# Shaping a minibinder against tight junction protein 1

The target was the guanylate kinase-like domain of human tight junction protein 1.

Target sequence: RADFWRFRGLRSSKRNLRKSREDLSAQPVQTKFPAYERVVLREAGFLRPVTIFGPIADVAREKLAREEPDIYQIAKSEPRDAGTDQRSSGIIRLHTIKQIIDQDKHALLDVTPNAVDRLNYAQWYPIVVFLNPDSKQGVKTMRMRLCPESRKSARKLYERSHKLRKNNHHLFTTTINLNSMN

Starting binder sequence: MTKKEKKKVKKFVKYAKKNLKKYIKKYPLLKLFNEEEMDFIIKYYYLKGYNLSIEELAKLMSEQVVSQ

A model of the two together, with the target as the first chain:
Amino acid sequence: RADFWRFRGLRSSKRNLRKSREDLSAQPVQTKFPAYERVVLREAGFLRPVTIFGPIADVAREKLAREEPDIYQIAKSEPRDAGTDQRSSGIIRLHTIKQIIDQDKHALLDVTPNAVDRLNYAQWYPIVVFLNPDSKQGVKTMRMRLCPESRKSARKLYERSHKLRKNNHHLFTTTINLNSMN
Amino acid sequence: MTKKEKKKVKKFVKYAKKNLKKYIKKYPLLKLFNEEEMDFIIKYYYLKGYNLSIEELAKLMSEQVVSQ
């Protein structure tokens, strides 16, 4: 009677298995969030998760968590090791995000753009930051300087960020223009 | 994964996507996944070996987001 399925093959092997002023003053015509939802967002009373997009978003998250560990904590994904090369590599449980919020920290999220809509629906209203590159070559320069041991392709990161901005700029709380020469 | 295991995963993903539709009213966040995310999450739990009903899967999916 119940819609059941069971799978045993993988069970055992690990197997089976300030700023808030911008949200108020920037009322985009395409947003589906009514004014009362924006008021609730402003008065939420917790440190909002931070989602960073852009070609050095990984560097930015690691830097914030390392240099300001009392304020920021990275929300770790599952599985952490599988998400390195092909994108869409894991999940982040809302419980993990809640635990960070309960410690009075900003949860740093490495999530898809669709996840922003889901987090808004869950009333967590992440701060969405886009790190806008100055050029394709600028991304290469910054990554060589900031993360020289990274295996990630600067070209692919630039291309994905350009596409992400084009399709998702309506989600951004703020855009930070990068200067690769600094 | 073997070729046989890949077929089982694909078959389960197709089955689960069809039956998860029954739970959208109870777990409305399921509607906010795109096709690629749905495929990924269902496959993720299948390979982890959890013993889940479709409703339990729907609940778990509604309690998470896809990471990059």

All structures and effects on binding described here were computational predictions, not measurements.

## Helix 2

The first round introduced L32F, and this form of the binder was predicted to grip the target more tightly. In the binder's second helix, Leu32 had rested against the target's Arg118 and Tyr121. Phenylalanine kept both contacts and also reached target Asp117, probably because its broad ring covered more of that helical surface. L32F was kept, and this design became the template, the best so far on which further changes were made.

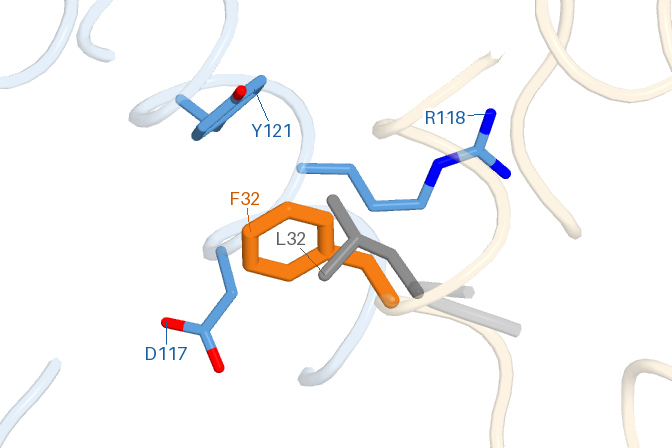
L32F, with the old side chain in gray, the new one in orange and target Asp117, Arg118 and Tyr121 in blue. Dashes in these pictures mark polar contacts in a single prediction; only those that persist from model to model count as bonds in the text.

## The C-terminal strand and neighboring helices

The V66Q variant was compared with the template, and its predicted binding was worse. Val66, in the binder's C-terminal strand, had packed against target Thr112 and shared a backbone hydrogen bond with it. With glutamine the binder could not be placed reliably, so there were no new contacts to interpret. Valine's branched side chain favors an extended backbone and may have helped hold the strand in register. Val66 stayed.

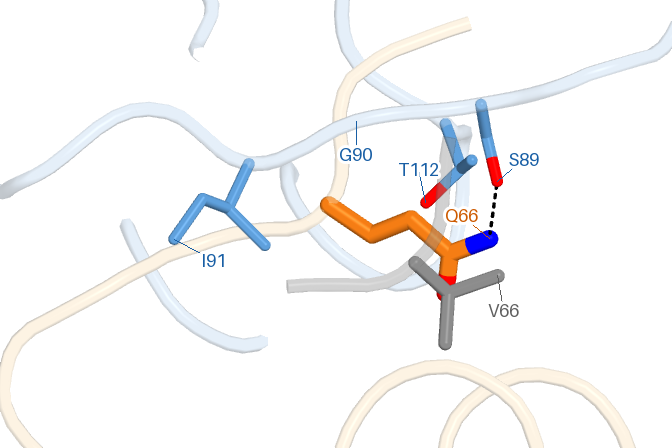
V66Q, shown with target Ser89, Gly90, Ile91 and Thr112.

The computed outcome of F40Y/Q68K was no real change in binding. In binder helix 3, Phe40 had lain against target Ser89 and Gly90; tyrosine lay against Gly90 and Ile91 and hydrogen-bonded to the Gly90 backbone. At the binder's tip, Lys68 still touched target Thr112 but lacked glutamine's contact with Val111 and its backbone bond to Asp110. Binder Val66 also lost its backbone bond. Gains and losses may have canceled, and the pair was set aside.

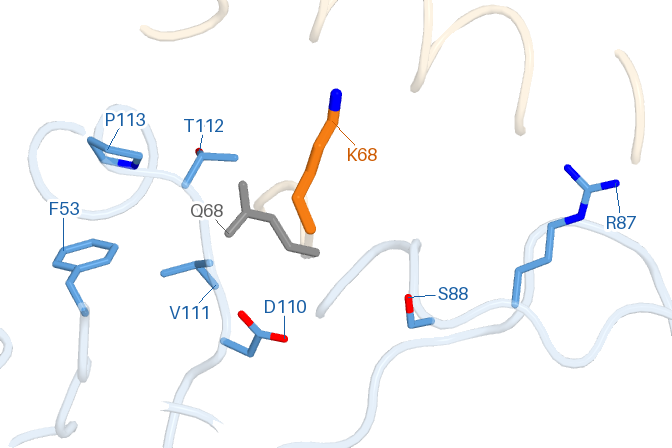
Q68K, with target residues including Asp110, Val111 and Thr112.

With Q68N, modelled binding held steady. The shorter amide kept the backbone pairing with target Asp110 and exchanged packing against Val111 and Thr112 for hydrogen bonds to Asp110 and the Val111 backbone. Such bonds at a chain end compete with water, which could explain why they brought no net benefit. The template was unchanged.

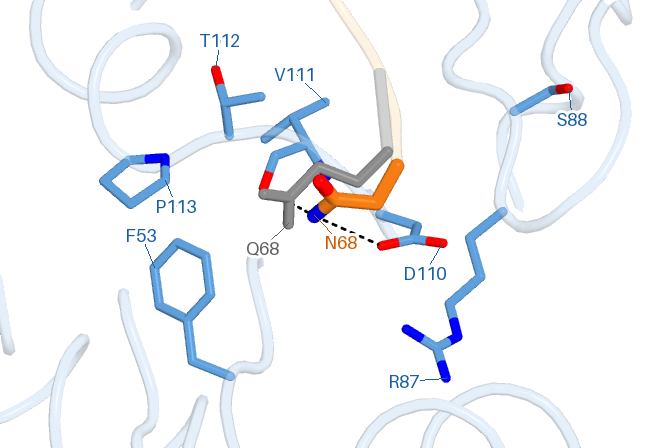
Q68N, with target residues including Asp110, Val111, Thr112 and Pro113.

The F40Y/S62Q form was predicted to hold the target far more tightly. The binder shifted, and its Tyr40 hydrogen-bonded to the backbones of target Ser89 and Gly90 while preserving phenylalanine's packing. A ring tipped with a hydroxyl suits a stretch where small residues leave the main chain accessible. In binder helix 4, Ser62 had only grazed target Leu94 and Arg118, whereas Gln62 bonded to Arg118 through its own backbone.

Farther away, binder Phe12, Tyr15 and Tyr46 picked up contacts with target Phe7, Trp5 and Gly9, respectively. Neither change was tested alone, and F40Y had already appeared in a neutral pair, so the credit could not be divided. Both entered the template.

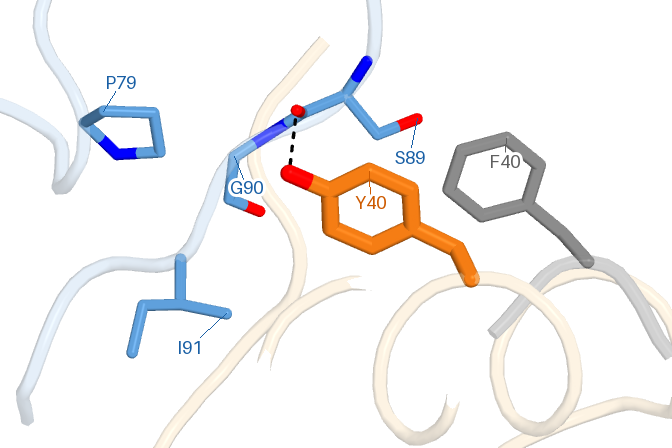
F40Y, shown with target Pro79, Ser89, Gly90 and Ile91.

## Helices 1 and 4

Set against the new template, F12Y/E56S was predicted to bind far worse. Phe12 in binder helix 1 had packed against target Phe7, while Glu56 in helix 4 had only brushed target Arg6. Neither replacement kept a stable contact, and the binder adopted a different pose. An added hydroxyl may have been unwelcome in the aromatic contact, or serine may have weakened helix 4, but the round could not separate these possibilities. Both changes were dropped.

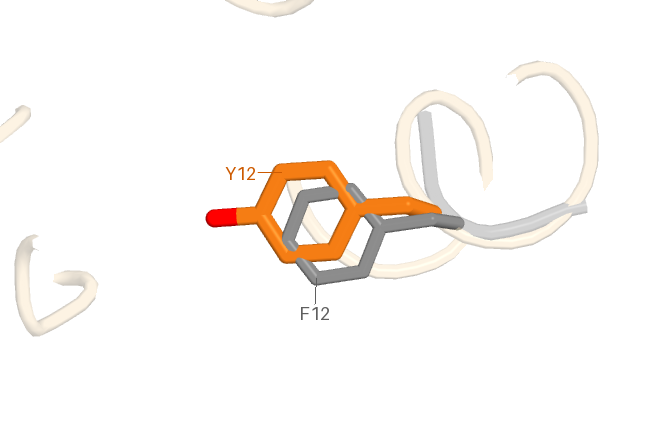
F12Y, with the old binder laid onto the new pose and no target residue near enough to draw.

## The two strands and helices 2 and 3

The outcome of Q64V/Q68K was a slight gain in predicted binding. In the binder's C-terminal strand, Gln64 had touched target Arg93; valine kept that contact and added Ile91, against which binder Tyr40 and Tyr45 now also settled. Binder Lys68 preserved glutamine's backbone bond to target Asp110 and its contact with Thr112. A better hydrophobic cluster around Ile91 was a plausible explanation, although Q64V was never isolated. Both changes were carried forward.

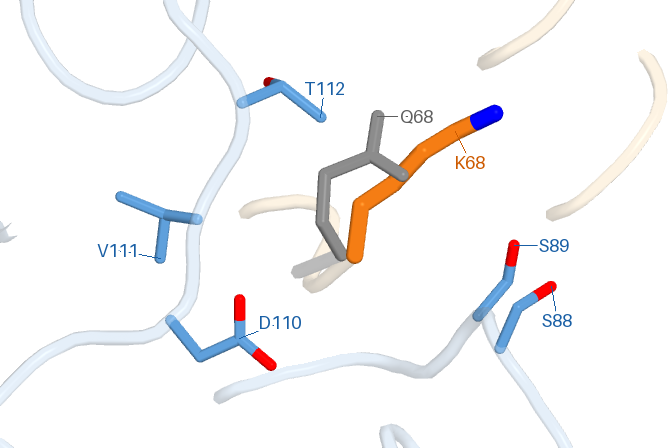
Q68K, shown with target Ser88, Ser89, Asp110, Val111 and Thr112.

Next came Y46L/N51M, and modelled binding dropped. Tyr46 in binder helix 3 had spanned target Phe7, Gly9 and Leu10, with a backbone bond to Leu10. In the shifted pose, leucine touched Trp5 and Phe7 and lacked that bond. In the binder's first strand, Met51 met target Phe4 and Arg6, whereas asparagine had met Leu17. Binder Tyr45 and Val64 also lost their hold on target Ile91, suggesting that the new contacts came at the expense of more useful ones. Neither change was kept.

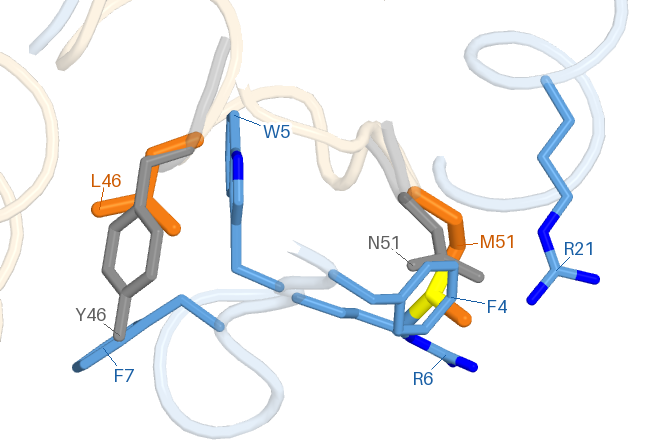
N51M and Y46L, with the old binder laid onto the new pose beside target Phe4, Trp5, Arg6, Phe7 and Arg21.

The F32L/K68Q form, which restored two starting residues, was expected to grip slightly less tightly. Binder Leu32 gave up the contact with target Asp117, while Gln68 added contacts with target Phe53 and Val111. Binder Tyr44 also let go of target Glu78. The result agreed with the first round's preference for phenylalanine, though this time two positions had changed. The template retained Phe32 and Lys68.

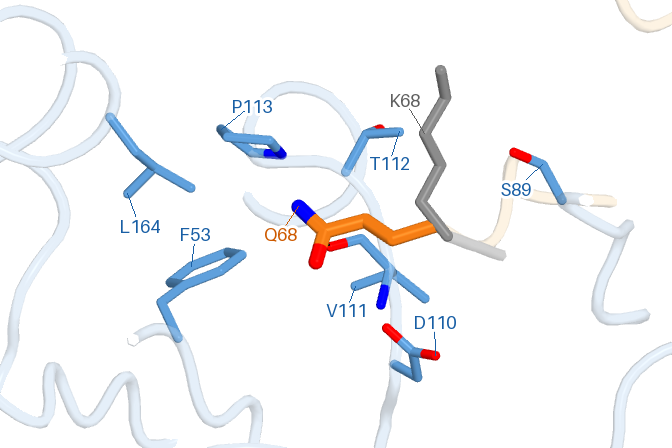
K68Q, with target residues including Phe53, Asp110, Val111 and Thr112.

When Y46H/S67Q was weighed against the template, its computed binding was worse. Binder His46 held none of tyrosine's contacts with target Phe7, Gly9 and Leu10. In the C-terminal strand, Gln67 kept serine's backbone pairing with target Gly90 and reached additional target residues, including Ser77 and Ser89, as the pose shifted. Both variants lacking Tyr46 had now fared worse, which hinted that its large ring mattered, but each carried a second change. This pair was also discarded.

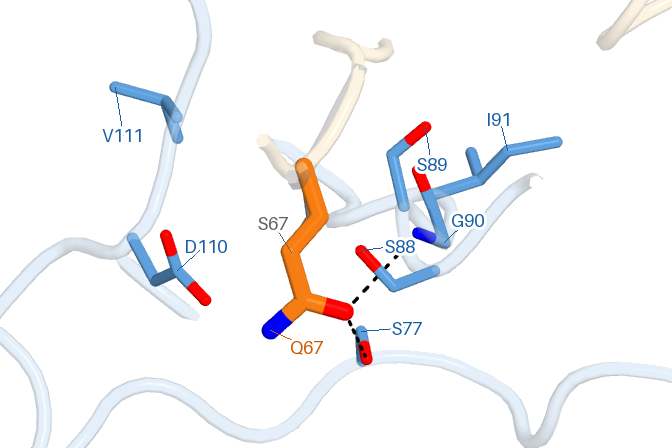
S67Q, with target residues including Ser77, Ser89, Gly90 and Asp110.

## The target's N-terminal segment

The predicted result of E56D was essentially unchanged binding. In the current template, Glu56 of binder helix 4 formed a salt bridge with target Arg6; the shorter aspartate formed one with target Lys14 instead. This segment is rich in basic residues, so one charge pair apparently substituted for another. Glu56 remained.

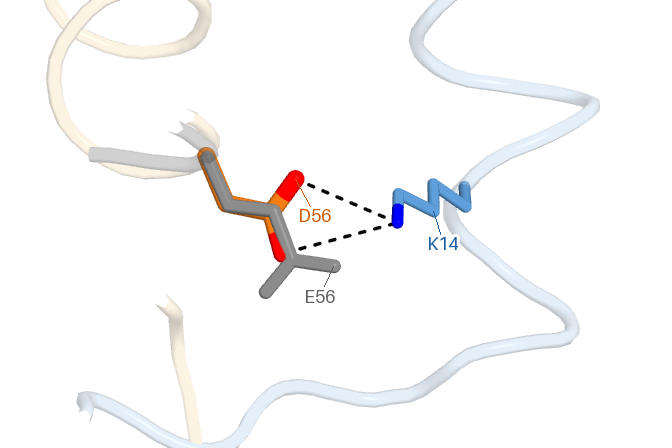
E56D and target Lys14, with the old binder laid onto the new pose.

With Y15V, computed binding fell. Both tyrosine and valine at this position in binder helix 1 touched target Trp5, but valine offers less surface to an indole ring and is poorly suited to helices. Elsewhere, binder Tyr40 lost its contacts with target Ser89, and Tyr44 its hydrogen bond to target Glu78. New contacts between the binder's N-terminal end and target Leu10 apparently did not compensate, and Tyr15 stayed.

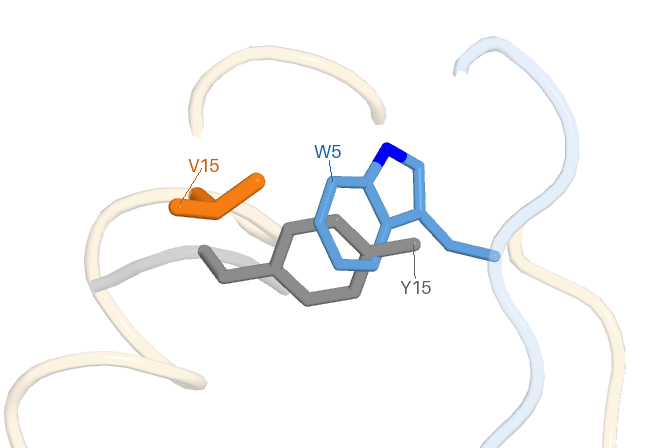
Y15V, shown with target Trp5.

## Helix 3

The Y44R/N51K form was predicted to hold the target less tightly. Binder Tyr44 had hydrogen-bonded to target Glu78 and packed against Glu78, Pro79 and Ile91. In a shifted pose, arginine bonded to target Ser88 and, through its backbone, to target Arg80, bringing two positive side chains close together. Binder Lys51 lost asparagine's contact with target Leu17 and found no steady partner. Lost packing and charge repulsion may both have contributed, and neither change was adopted.

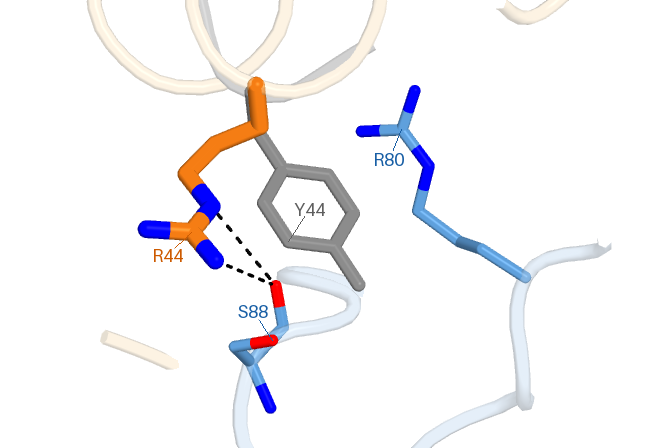
Y44R beside target Arg80 and Ser88, with the old binder laid onto the new pose.

The E37S variant was compared with the template, and its predicted binding was far worse. Binder Glu37 had packed against and hydrogen-bonded to target Thr112 and Asn114. Serine kept only a bond to Asn114, probably being too short to bridge the two. The binder shifted, its Phe32 leaving target Asp117 and its Tyr40 leaving target Ser89, which suggested that the glutamate had helped position the surrounding interface. Glu37 was retained.

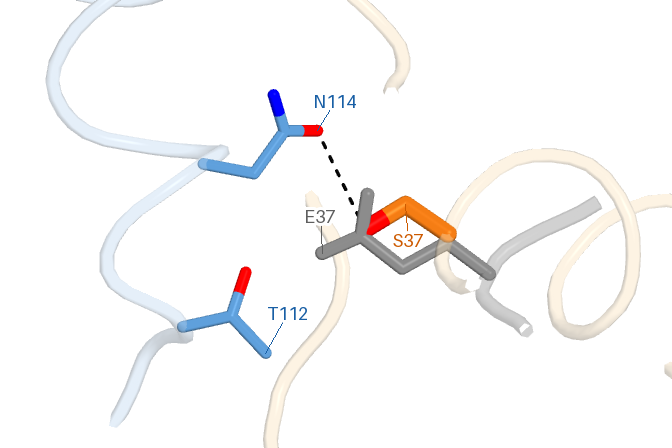
E37S, shown with target Thr112 and Asn114.

## The whole interface

The best design carried L32F/F40Y/S62Q/Q64V/Q68K. It was predicted to bind far better than the starting binder, and its interface was modelled with confidence.

Final binder sequence: MTKKEKKKVKKFVKYAKKNLKKYIKKYPLLKFFNEEEMDYIIKYYYLKGYNLSIEELAKLMQEVVVSK

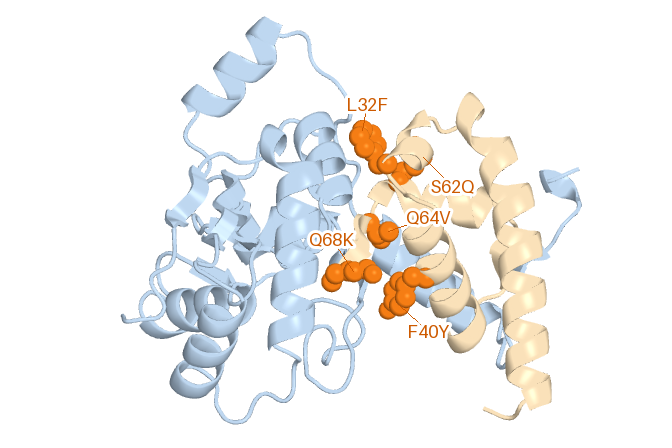
The final complex, with the target in pale blue, the binder in pale orange and side chains that differ from the start as orange spheres.

The predictions favored a binder whose residues 63 to 68 paired, backbone to backbone, with target Gly90, Ile92 and Leu94 on one side and Asp110 and Thr112 on the other. Valine suited this strand: it was preferred to glutamine at binder position 66, packed against target Ile92 at 65, and came with a slight gain at 64. Position 68 tolerated several polar side chains.

Around the strand, the predictions favored the reach of binder Glu37 toward target Thr112 and Asn114, and aromatic rings at binder position 32, against the helix bearing target Arg118, and at 15, against target Trp5. Evidence from paired changes also supported binder Tyr40 together with Gln62, Tyr44 beside target Glu78, and Phe12 and Tyr46 beside target Phe7. Either acidic residue served at binder position 56. The changes to avoid, by these predictions, were shortening Glu37 to serine, putting glutamine at 66, shrinking the contacting aromatics and, less certainly, placing a positive charge at 44, near target Arg80.